Designing a minibinder against a Hyphomicrobiales aminotransferase

The target is a class I and II aminotransferase from Hyphomicrobiales, and the sequence used here may be just one domain of it. The site is a surface formed by two of its helices and nearby loops.

Target sequence: MRSTFRNLSGLIHRSVPVETQLALAKFIGGGHFASHLRRMRGLYAERREAFGKAGWAALAGLARIDCSESGLNALAWLENGREDRTAHRAVLAAGLQCYPLSDYTISAVRPGALILGYAGVPVERMTPYVGRLAEALFRL

The binder has 82 residues and meets this surface with its first two helices and the loop between them.

Starting sequence: SLELEEMKKKLERKIKALNAQIYNIMRVDASPEIVKALLEFALSKAERIKEEGKEVDSPELLEQIEKAINSLEEKIKEVEAQ

The two are predicted to dock like this:
């Protein structure tokens, strides 16, 4: 059975405000990367797996990771009331790129989340990447 | 005081997170080099908790973090022997 973007949108609608669901669906399911993703699926699957393993290990108690179906982005749902714009500044200060989910919604979201574009990180650099991300969040 | 109790709660949450991380690191399906790197990051976090814990004057917290540091050092040696 094939899922469609309508099916993904329906699933998103169950757990977050509509404005957040629309921004998330457009960002995660945005079409400008869809054809690129299909061509490079194997490469990004390796990076997704490495990211997921390192994140599960190093981000416990700091953030919960949801990887997108596209394999290009993940949401890091911040734990213990950490605010995503504050976390964003801390992560940038550590030399890493991310985006606060609240910048893509009409109102700030709770819990806060970071949008992580891990697909640009080579597999051999994924562990240091996640370790530095975890260190930045741990200091908060 | 209320400030010390809030700091104690924050450190307790950090220790809980650290222990969850250690548990997951030892079970992740990854090479010894990756596991060692993750353990070294966790050790760095543990040393920070220990430093912060000196301000709280809680023997229970210091014992918990010392146990975690000792466990991390032992696990790093175990991984290095692989």
């Amino acid at each position: 059975m094939r899922s469609t973007f309508r099916n993904l949108s329906g699933l998103i609608h169950r757990s977050v405000p509509v404005e957040t669901q629309l921004a998330l669906a457009k960002f995660i399911g945005g079409g400008h990367f869809a054809s690129h993703l299909r061509r490079m699926r194997g490469l990004y699957a390796e990076r997704r797996e490495a990211f997921g393993k390192a994140g599960w290990a190093a981000l416990a108690g700091l953030a919960r990771i949801d990887c997108s179906e596209s394999g290009l982005n993940a949401l890091a749902w911040l734990e213990n009331g950490r605010e995503d714009r504050t976390a964003h500044r801390a992560v940038l200060a550590a030399g890493l790129q991310c985006y606060p989910l609240s910048d893509y919604t009409i109102s700030a979201v709770r819990p806060g989340a970071l949008i992580l574009g891990y697909a640009g990180v080579p597999v051999e650099r994924m562990t240091p990447y996640v370790g530095r991300l975890a260190e930045a969040l741990f200091r908060l | 005081s209320l400030e010390l109790e809030e700091m104690k709660k924050k450190l307790e949450r950090k220790i809980k997170a650290l222990n969850a991380q250690i548990y997951n690191i030892m079970r992740v399906d990854a090479s010894p080099e990756i596991v060692k790197a993750l353990l070294e990051f966790a050790l760095s976090k543990a040393e920070r908790i220990k430093e912060e814990g000196k301000e709280v004057d809680s023997p229970e917290l210091l014992e918990q973090i010392e146990k975690a540091i000792n466990s991390l050092e032992e696990k790093i040696k175990e991984v290095e022997a692989q």

Each step makes one change to the baseline, meaning the best design so far, and compares the variant with it. Every structure is computed, as is every gain, loss or tie; none is measured.

What happens if binder Lys14, in the first helix, is changed to Trp?

Result: Computed binding stays about level, and the baseline keeps Lys14. The lysine rests against target Phe138. Tryptophan preserves that contact, reaches target Arg139 and hydrogen bonds to the Phe138 backbone, yet these additions bring no clear advantage.

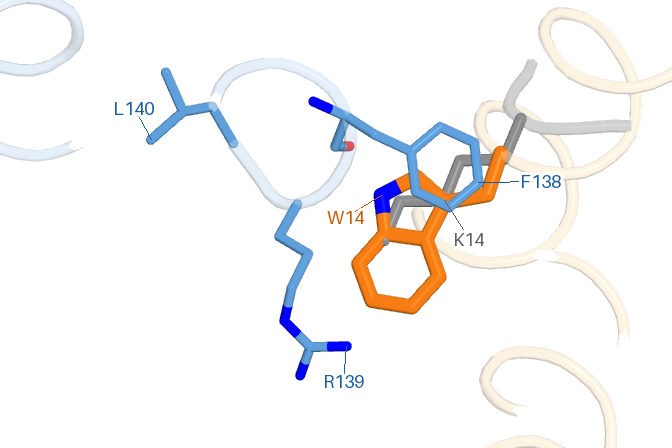
Lys14 to Trp, with the old side chain in gray, the new one in orange and target Phe138, Arg139 and Leu140 in blue. In every panel, a dashed line is a polar contact in that particular model; the text counts only contacts that most of the models share.

In the binder's connecting loop, what does Val28 to Phe do?

Result: The variant is predicted to bind far worse and is set aside. Valine sits against target Lys53 and Trp56, whereas with phenylalanine the binder cannot be placed reliably. The ring may be too large for the space that valine occupies.

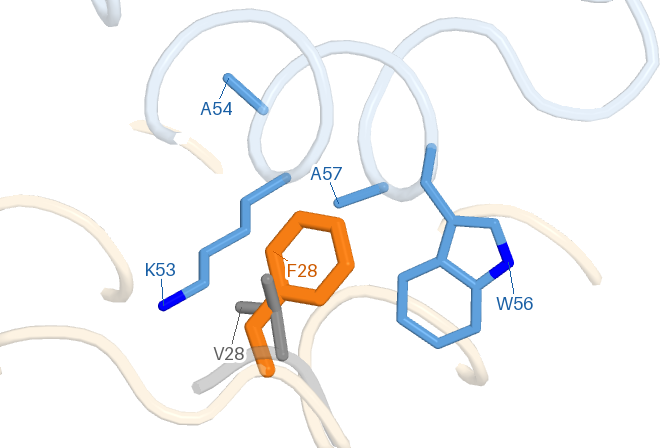
Val28 to Phe, overlaid on the earlier design's pose, with target Lys53, Ala54, Trp56 and Ala57.

How does the binder respond to Lys10 to Phe in its first helix?

Result: The modelled interaction gets much weaker, so Lys10 stays. At this stage the lysine only grazes target Leu140, and the variant has no dependable modelled position on the target. So faint a starting contact does not explain so large a loss.

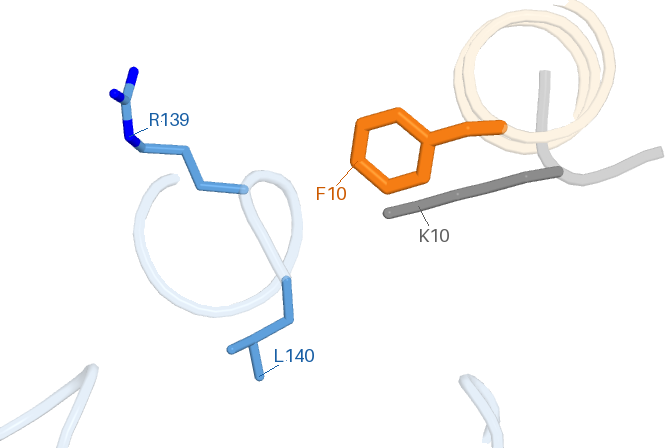
Lys10 to Phe, beside target Arg139 and Leu140.

Back in the binder's loop, what about Val28 to Trp?

Result: Computed binding goes down, and valine is retained. Its defined fit against target Lys53 and Trp56 again gives way to an uncertain arrangement. Both aromatic replacements lose ground, which suggests that this position suits a compact side chain.

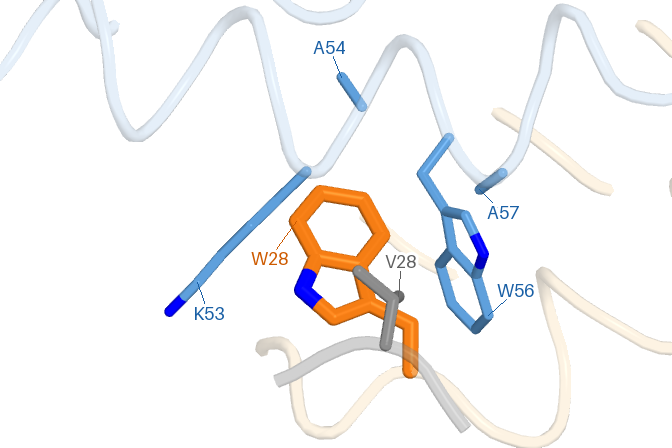
Val28 to Trp, with target Lys53, Ala54, Trp56 and Ala57.

What follows from Lys45 to Arg in the binder's second helix?

Result: This is a far better predicted binder, and it becomes the baseline. Both side chains lie against target Phe138. Elsewhere, binder Arg13 gains a hydrogen bond to the backbone of target Leu140, and binder Ala20 meets target Ala60. Arginine keeps the positive charge but ends in a broad, flat group, which may sit better against an aromatic ring and help the whole binder settle.

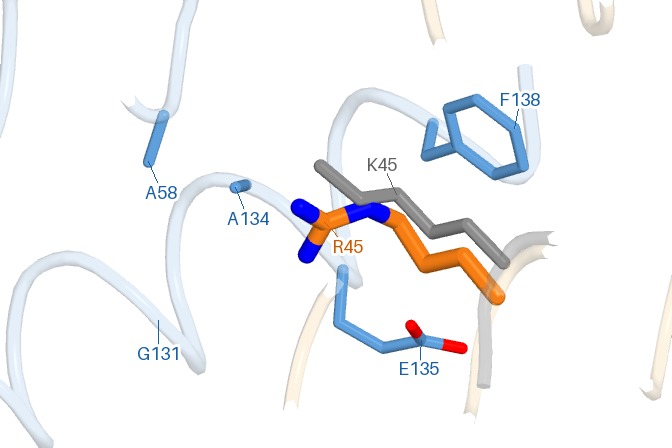
Lys45 to Arg, among target Ala58, Gly131, Ala134, Glu135 and Phe138.

On the same binder helix, what is the effect of Leu38 to Met?

Result: The change is predicted to impair binding severely and is dropped. Leucine contacts target Thr127, while methionine meets target Ala54 instead. Binder Arg27 picks up target Trp56, but the contacts just gained by binder Arg13 and Ala20 disappear. Although both side chains are hydrophobic, leucine's branched shape may seat the helix better.

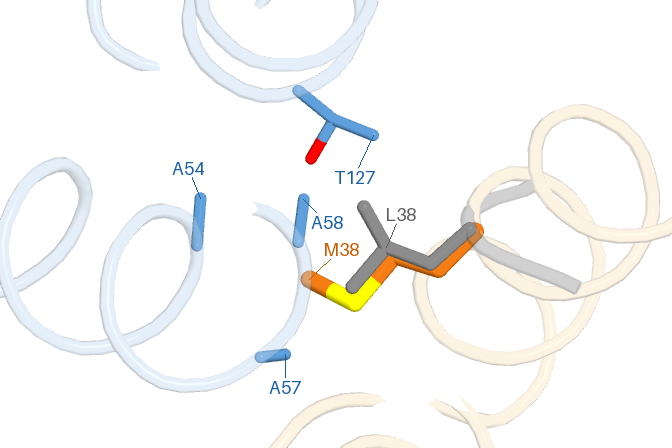
Leu38 to Met, with target Ala54, Ala57, Ala58 and Thr127.

What if binder Ala20, in the first helix, is changed to Glu?

Result: The modelled interaction weakens, and Ala20 remains. Glutamate trades alanine's contact with target Ala60 for a hydrogen bond to the backbone of target Gly61. Binder Arg13 also loses its contacts with target Asn80 and Leu140, though it escapes the like charge of target Arg82. The new bond may not repay the cost of fitting a longer, charged group against this loop.

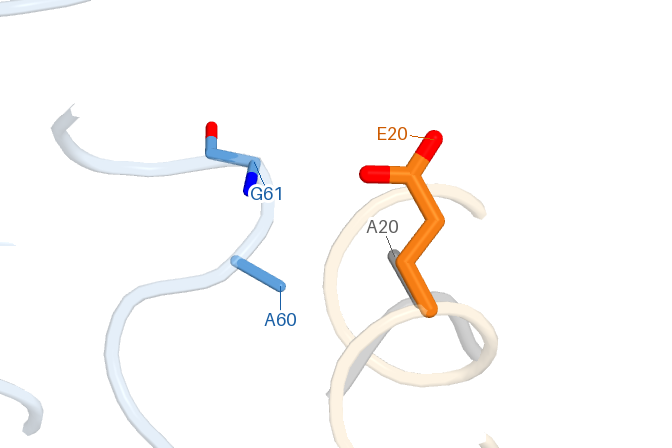
Ala20 to Glu, next to target Ala60 and Gly61.

One turn along the binder helix, how does Asn24 to Phe fare?

Result: Computed binding falls sharply, leaving the baseline as it is. Asparagine nestles against target Trp56 and Ala57 and hydrogen bonds to the Trp56 backbone. The variant yields no trustworthy placement. A phenylalanine side chain cannot make that bond and needs more room, and either could account for the loss.

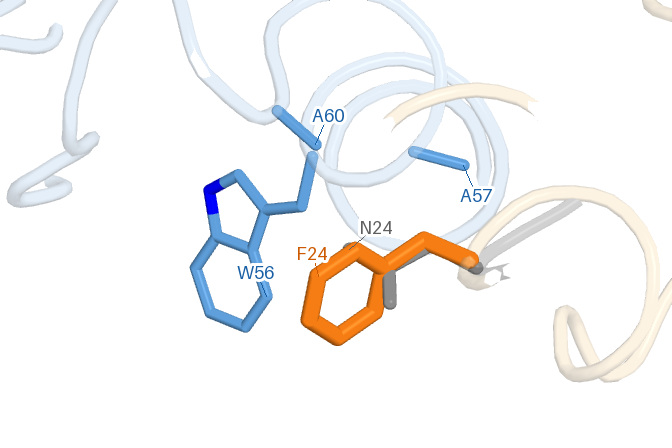
Asn24 to Phe, with target Trp56, Ala57 and Ala60.

Early in the binder's second helix, what does Ile34 to Val do?

Result: The variant is predicted to bind better, so Val34 joins Arg45 in the baseline. Valine is one carbon smaller, and both residues merely brush target Thr127. Binder Ala20 loses touch with target Ala60. These contacts leave the gain unexplained.

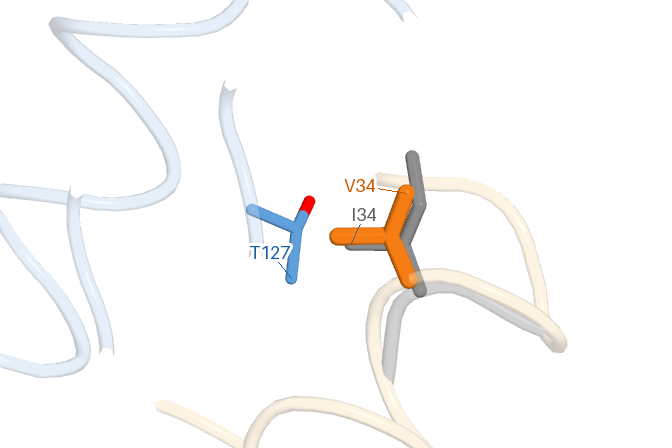
Ile34 to Val, near target Thr127.

Farther along that binder helix, what comes of Ile49 to Ala?

Result: The modelled interaction gets stronger, and Ala49 is carried forward. Alanine still touches target Phe138, as isoleucine does. Meanwhile binder Ala20 regains target Ala60, binder Phe41 reaches target Thr127, and binder Arg45 reaches target Ala134. Removing bulk here plausibly lets the surrounding surfaces fit more closely.

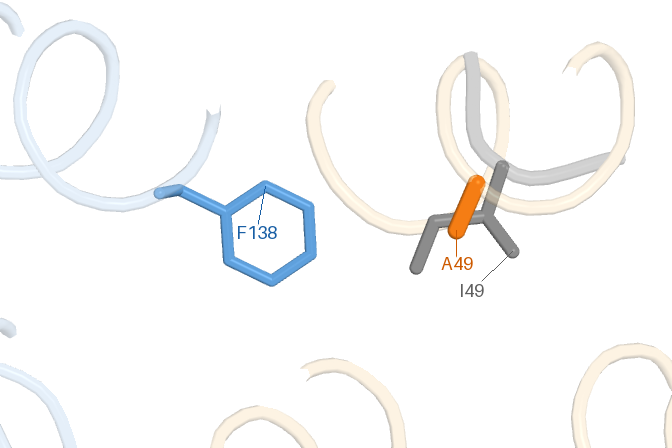
Ile49 to Ala, beside target Phe138.

Returning to the binder's first helix, what about Lys14 to Ile?

Result: This is a poorer predicted binder and is not kept. Isoleucine contacts target Phe138 just as lysine does, so the contacts offer no clear cause. Greater hydrophobicity beside an aromatic ring is not automatically an advantage.

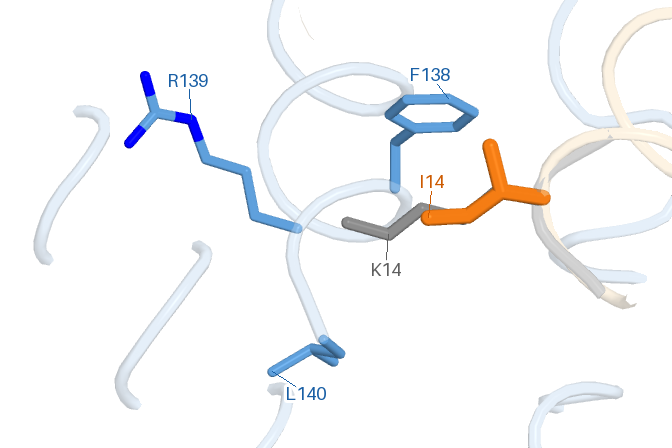
Lys14 to Ile, with target Phe138, Arg139 and Leu140.

What happens with Arg48 to Trp in the binder's second helix?

Result: Predicted binding is about the same, and Arg48 stays. Arginine forms a salt bridge with target Glu135 but lies near the positive target Arg139. Tryptophan instead leans on target Phe138 and Arg139, while binder Lys10, Leu18 and Ala20 lose contacts. New packing and relief from repulsion may offset what is given up.

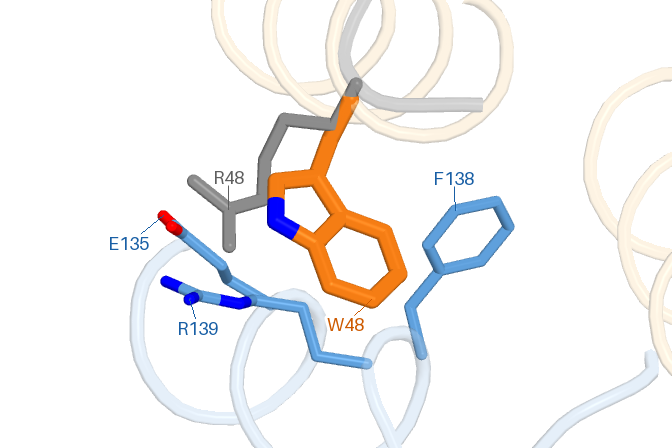
Arg48 to Trp, with target Glu135, Phe138 and Arg139.

In the binder's loop, what is the effect of Asp29 to Gln?

Result: Computed binding holds steady, and the baseline retains Asp29. The salt bridge to target Lys53 goes, but the hydrogen bond from the binder's backbone to that lysine survives. The charge pair appears to add little, as is common where water competes for charged groups.

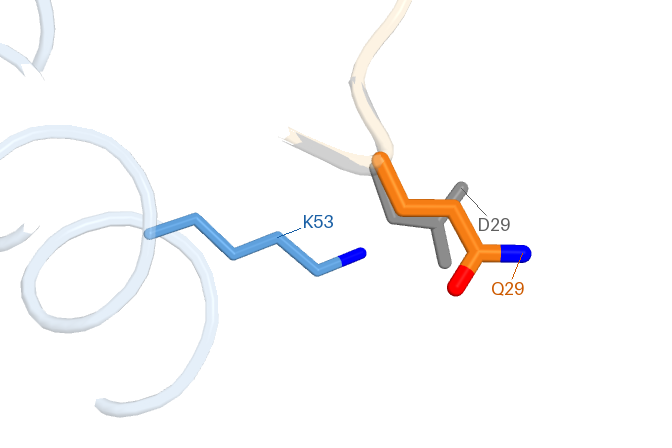
Asp29 to Gln, beside target Lys53.

How does Lys14 to Met fare in the binder's first helix?

Result: The modelled interaction is essentially unchanged, so lysine remains. Methionine is similarly long and flexible and maintains the contact with target Phe138. This suggests that a positive charge is not required here.

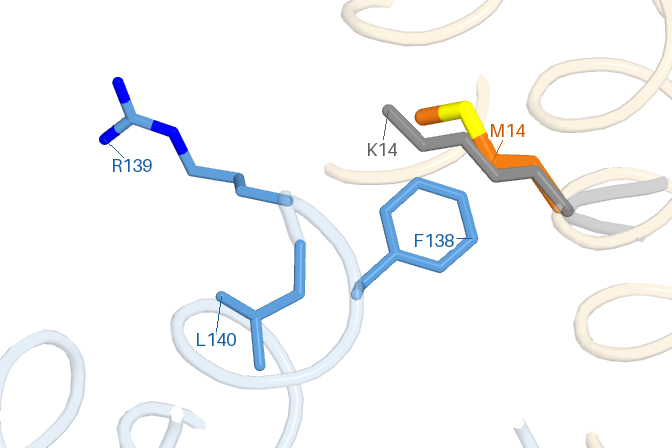
Lys14 to Met, with target Phe138, Arg139 and Leu140.

At the neighboring binder position, what does Arg13 to Lys do?

Result: The variant is predicted to bind about equally well and is not adopted. Either positive side chain rests on target Asn80, so that contact does not seem to need arginine. Binder Phe41 slips away from target Thr127 at no evident cost.

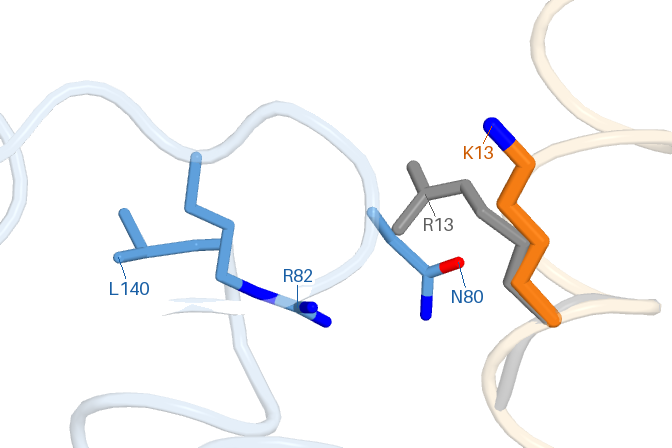
Arg13 to Lys, near target Asn80, Arg82 and Leu140.

What if binder Ala17, also in the first helix, is changed to Met?

Result: There is no clear shift in computed binding, and Ala17 stays. Methionine keeps alanine's contacts with target Gly61 and Leu62 and extends to target Phe138. However, binder Ala20 parts from target Ala60 and binder Phe41 from target Thr127, so gains and losses may cancel.

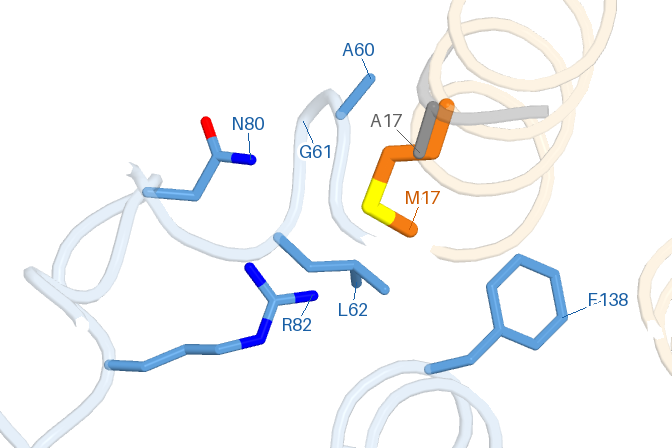
Ala17 to Met, among target Ala60, Gly61, Leu62, Asn80, Arg82 and Phe138.

What follows from Lys14 to Tyr in the same binder helix?

Result: The change is predicted to impair binding and is left out. Tyrosine takes over the contact with target Phe138, and binder Phe41 loses target Thr127. That loss also occurs in neutral steps, and the larger tryptophan is tolerated at position 14 in the starting design, so neither the lost contact nor size alone explains the decline.

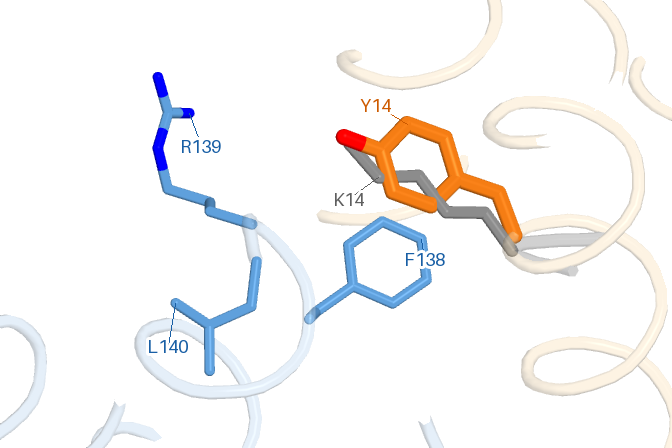
Lys14 to Tyr, with target Phe138, Arg139 and Leu140.

And how does the binder respond to Lys14 to Arg?

Result: Predicted binding roughly matches the baseline, which keeps lysine. Arginine stays against target Phe138 and adds hydrogen bonds to the backbones of target Phe138 and Arg139. As with tryptophan, the extra bonding may do little more than replace bonds to water.

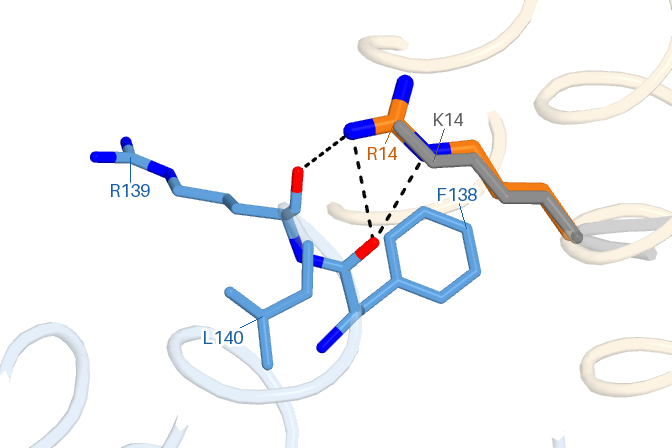
Lys14 to Arg, with target Phe138, Arg139 and Leu140.

One turn earlier in the binder, what does Lys10 to Ser do?

Result: The modelled interaction is about as strong as before, and Lys10 is retained. In this baseline, lysine lies against target Leu140 and hydrogen bonds to the backbone of target Arg139, while serine only skims Leu140. Those contacts appear dispensable, which suggests that the earlier loss with phenylalanine comes from adding the ring rather than removing lysine.

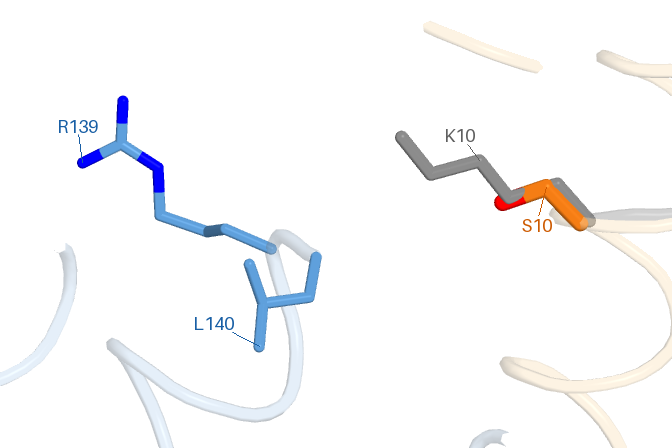
Lys10 to Ser, beside target Arg139 and Leu140.

The best design in the series combines Lys45 to Arg, Ile34 to Val and Ile49 to Ala. It is predicted to bind far better than the start, and its interface is modelled with confidence.

Final sequence: SLELEEMKKKLERKIKALNAQIYNIMRVDASPEVVKALLEFALSRAERAKEEGKEVDSPELLEQIEKAINSLEEKIKEVEAQ

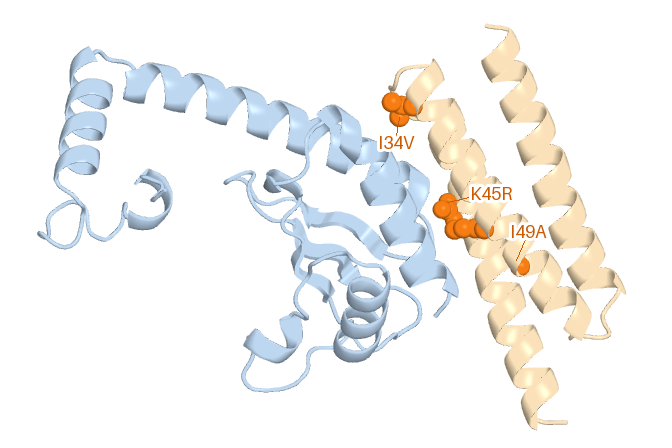
The whole final complex, with the target in pale blue, the binder in pale orange and the changed side chains Val34, Arg45 and Ala49 as orange spheres.

The predictions favor a binder that surrounds target Phe138 with side chains of suitable shape: arginine at binder position 45 and a small alanine at 49, alongside Leu18 and Lys14. At binder position 14, Met, Arg and Trp are comparable alternatives, while Ile and Tyr are disfavored. Near target Thr127, the binder does better in the models with leucine than methionine at 38, and with valine than isoleucine at 34. Binder Phe41 covers target Thr127, Pro128 and Gly131, although no step varies it or Leu18.

Along the target stretch from Lys53 to Gly61, the predictions favor compact binder residues: alanine at 20, a hydrogen-bonding asparagine at 24 and valine at 28. Binder Gln21 and Ile25, also unvaried, complete this patch. The salt bridges from binder Asp29 and Arg48 each appear replaceable. The predictions argue against aromatic rings at binder positions 10, 24 and 28 and against glutamate at 20, and they give little reason to enlarge a side chain simply to add contacts.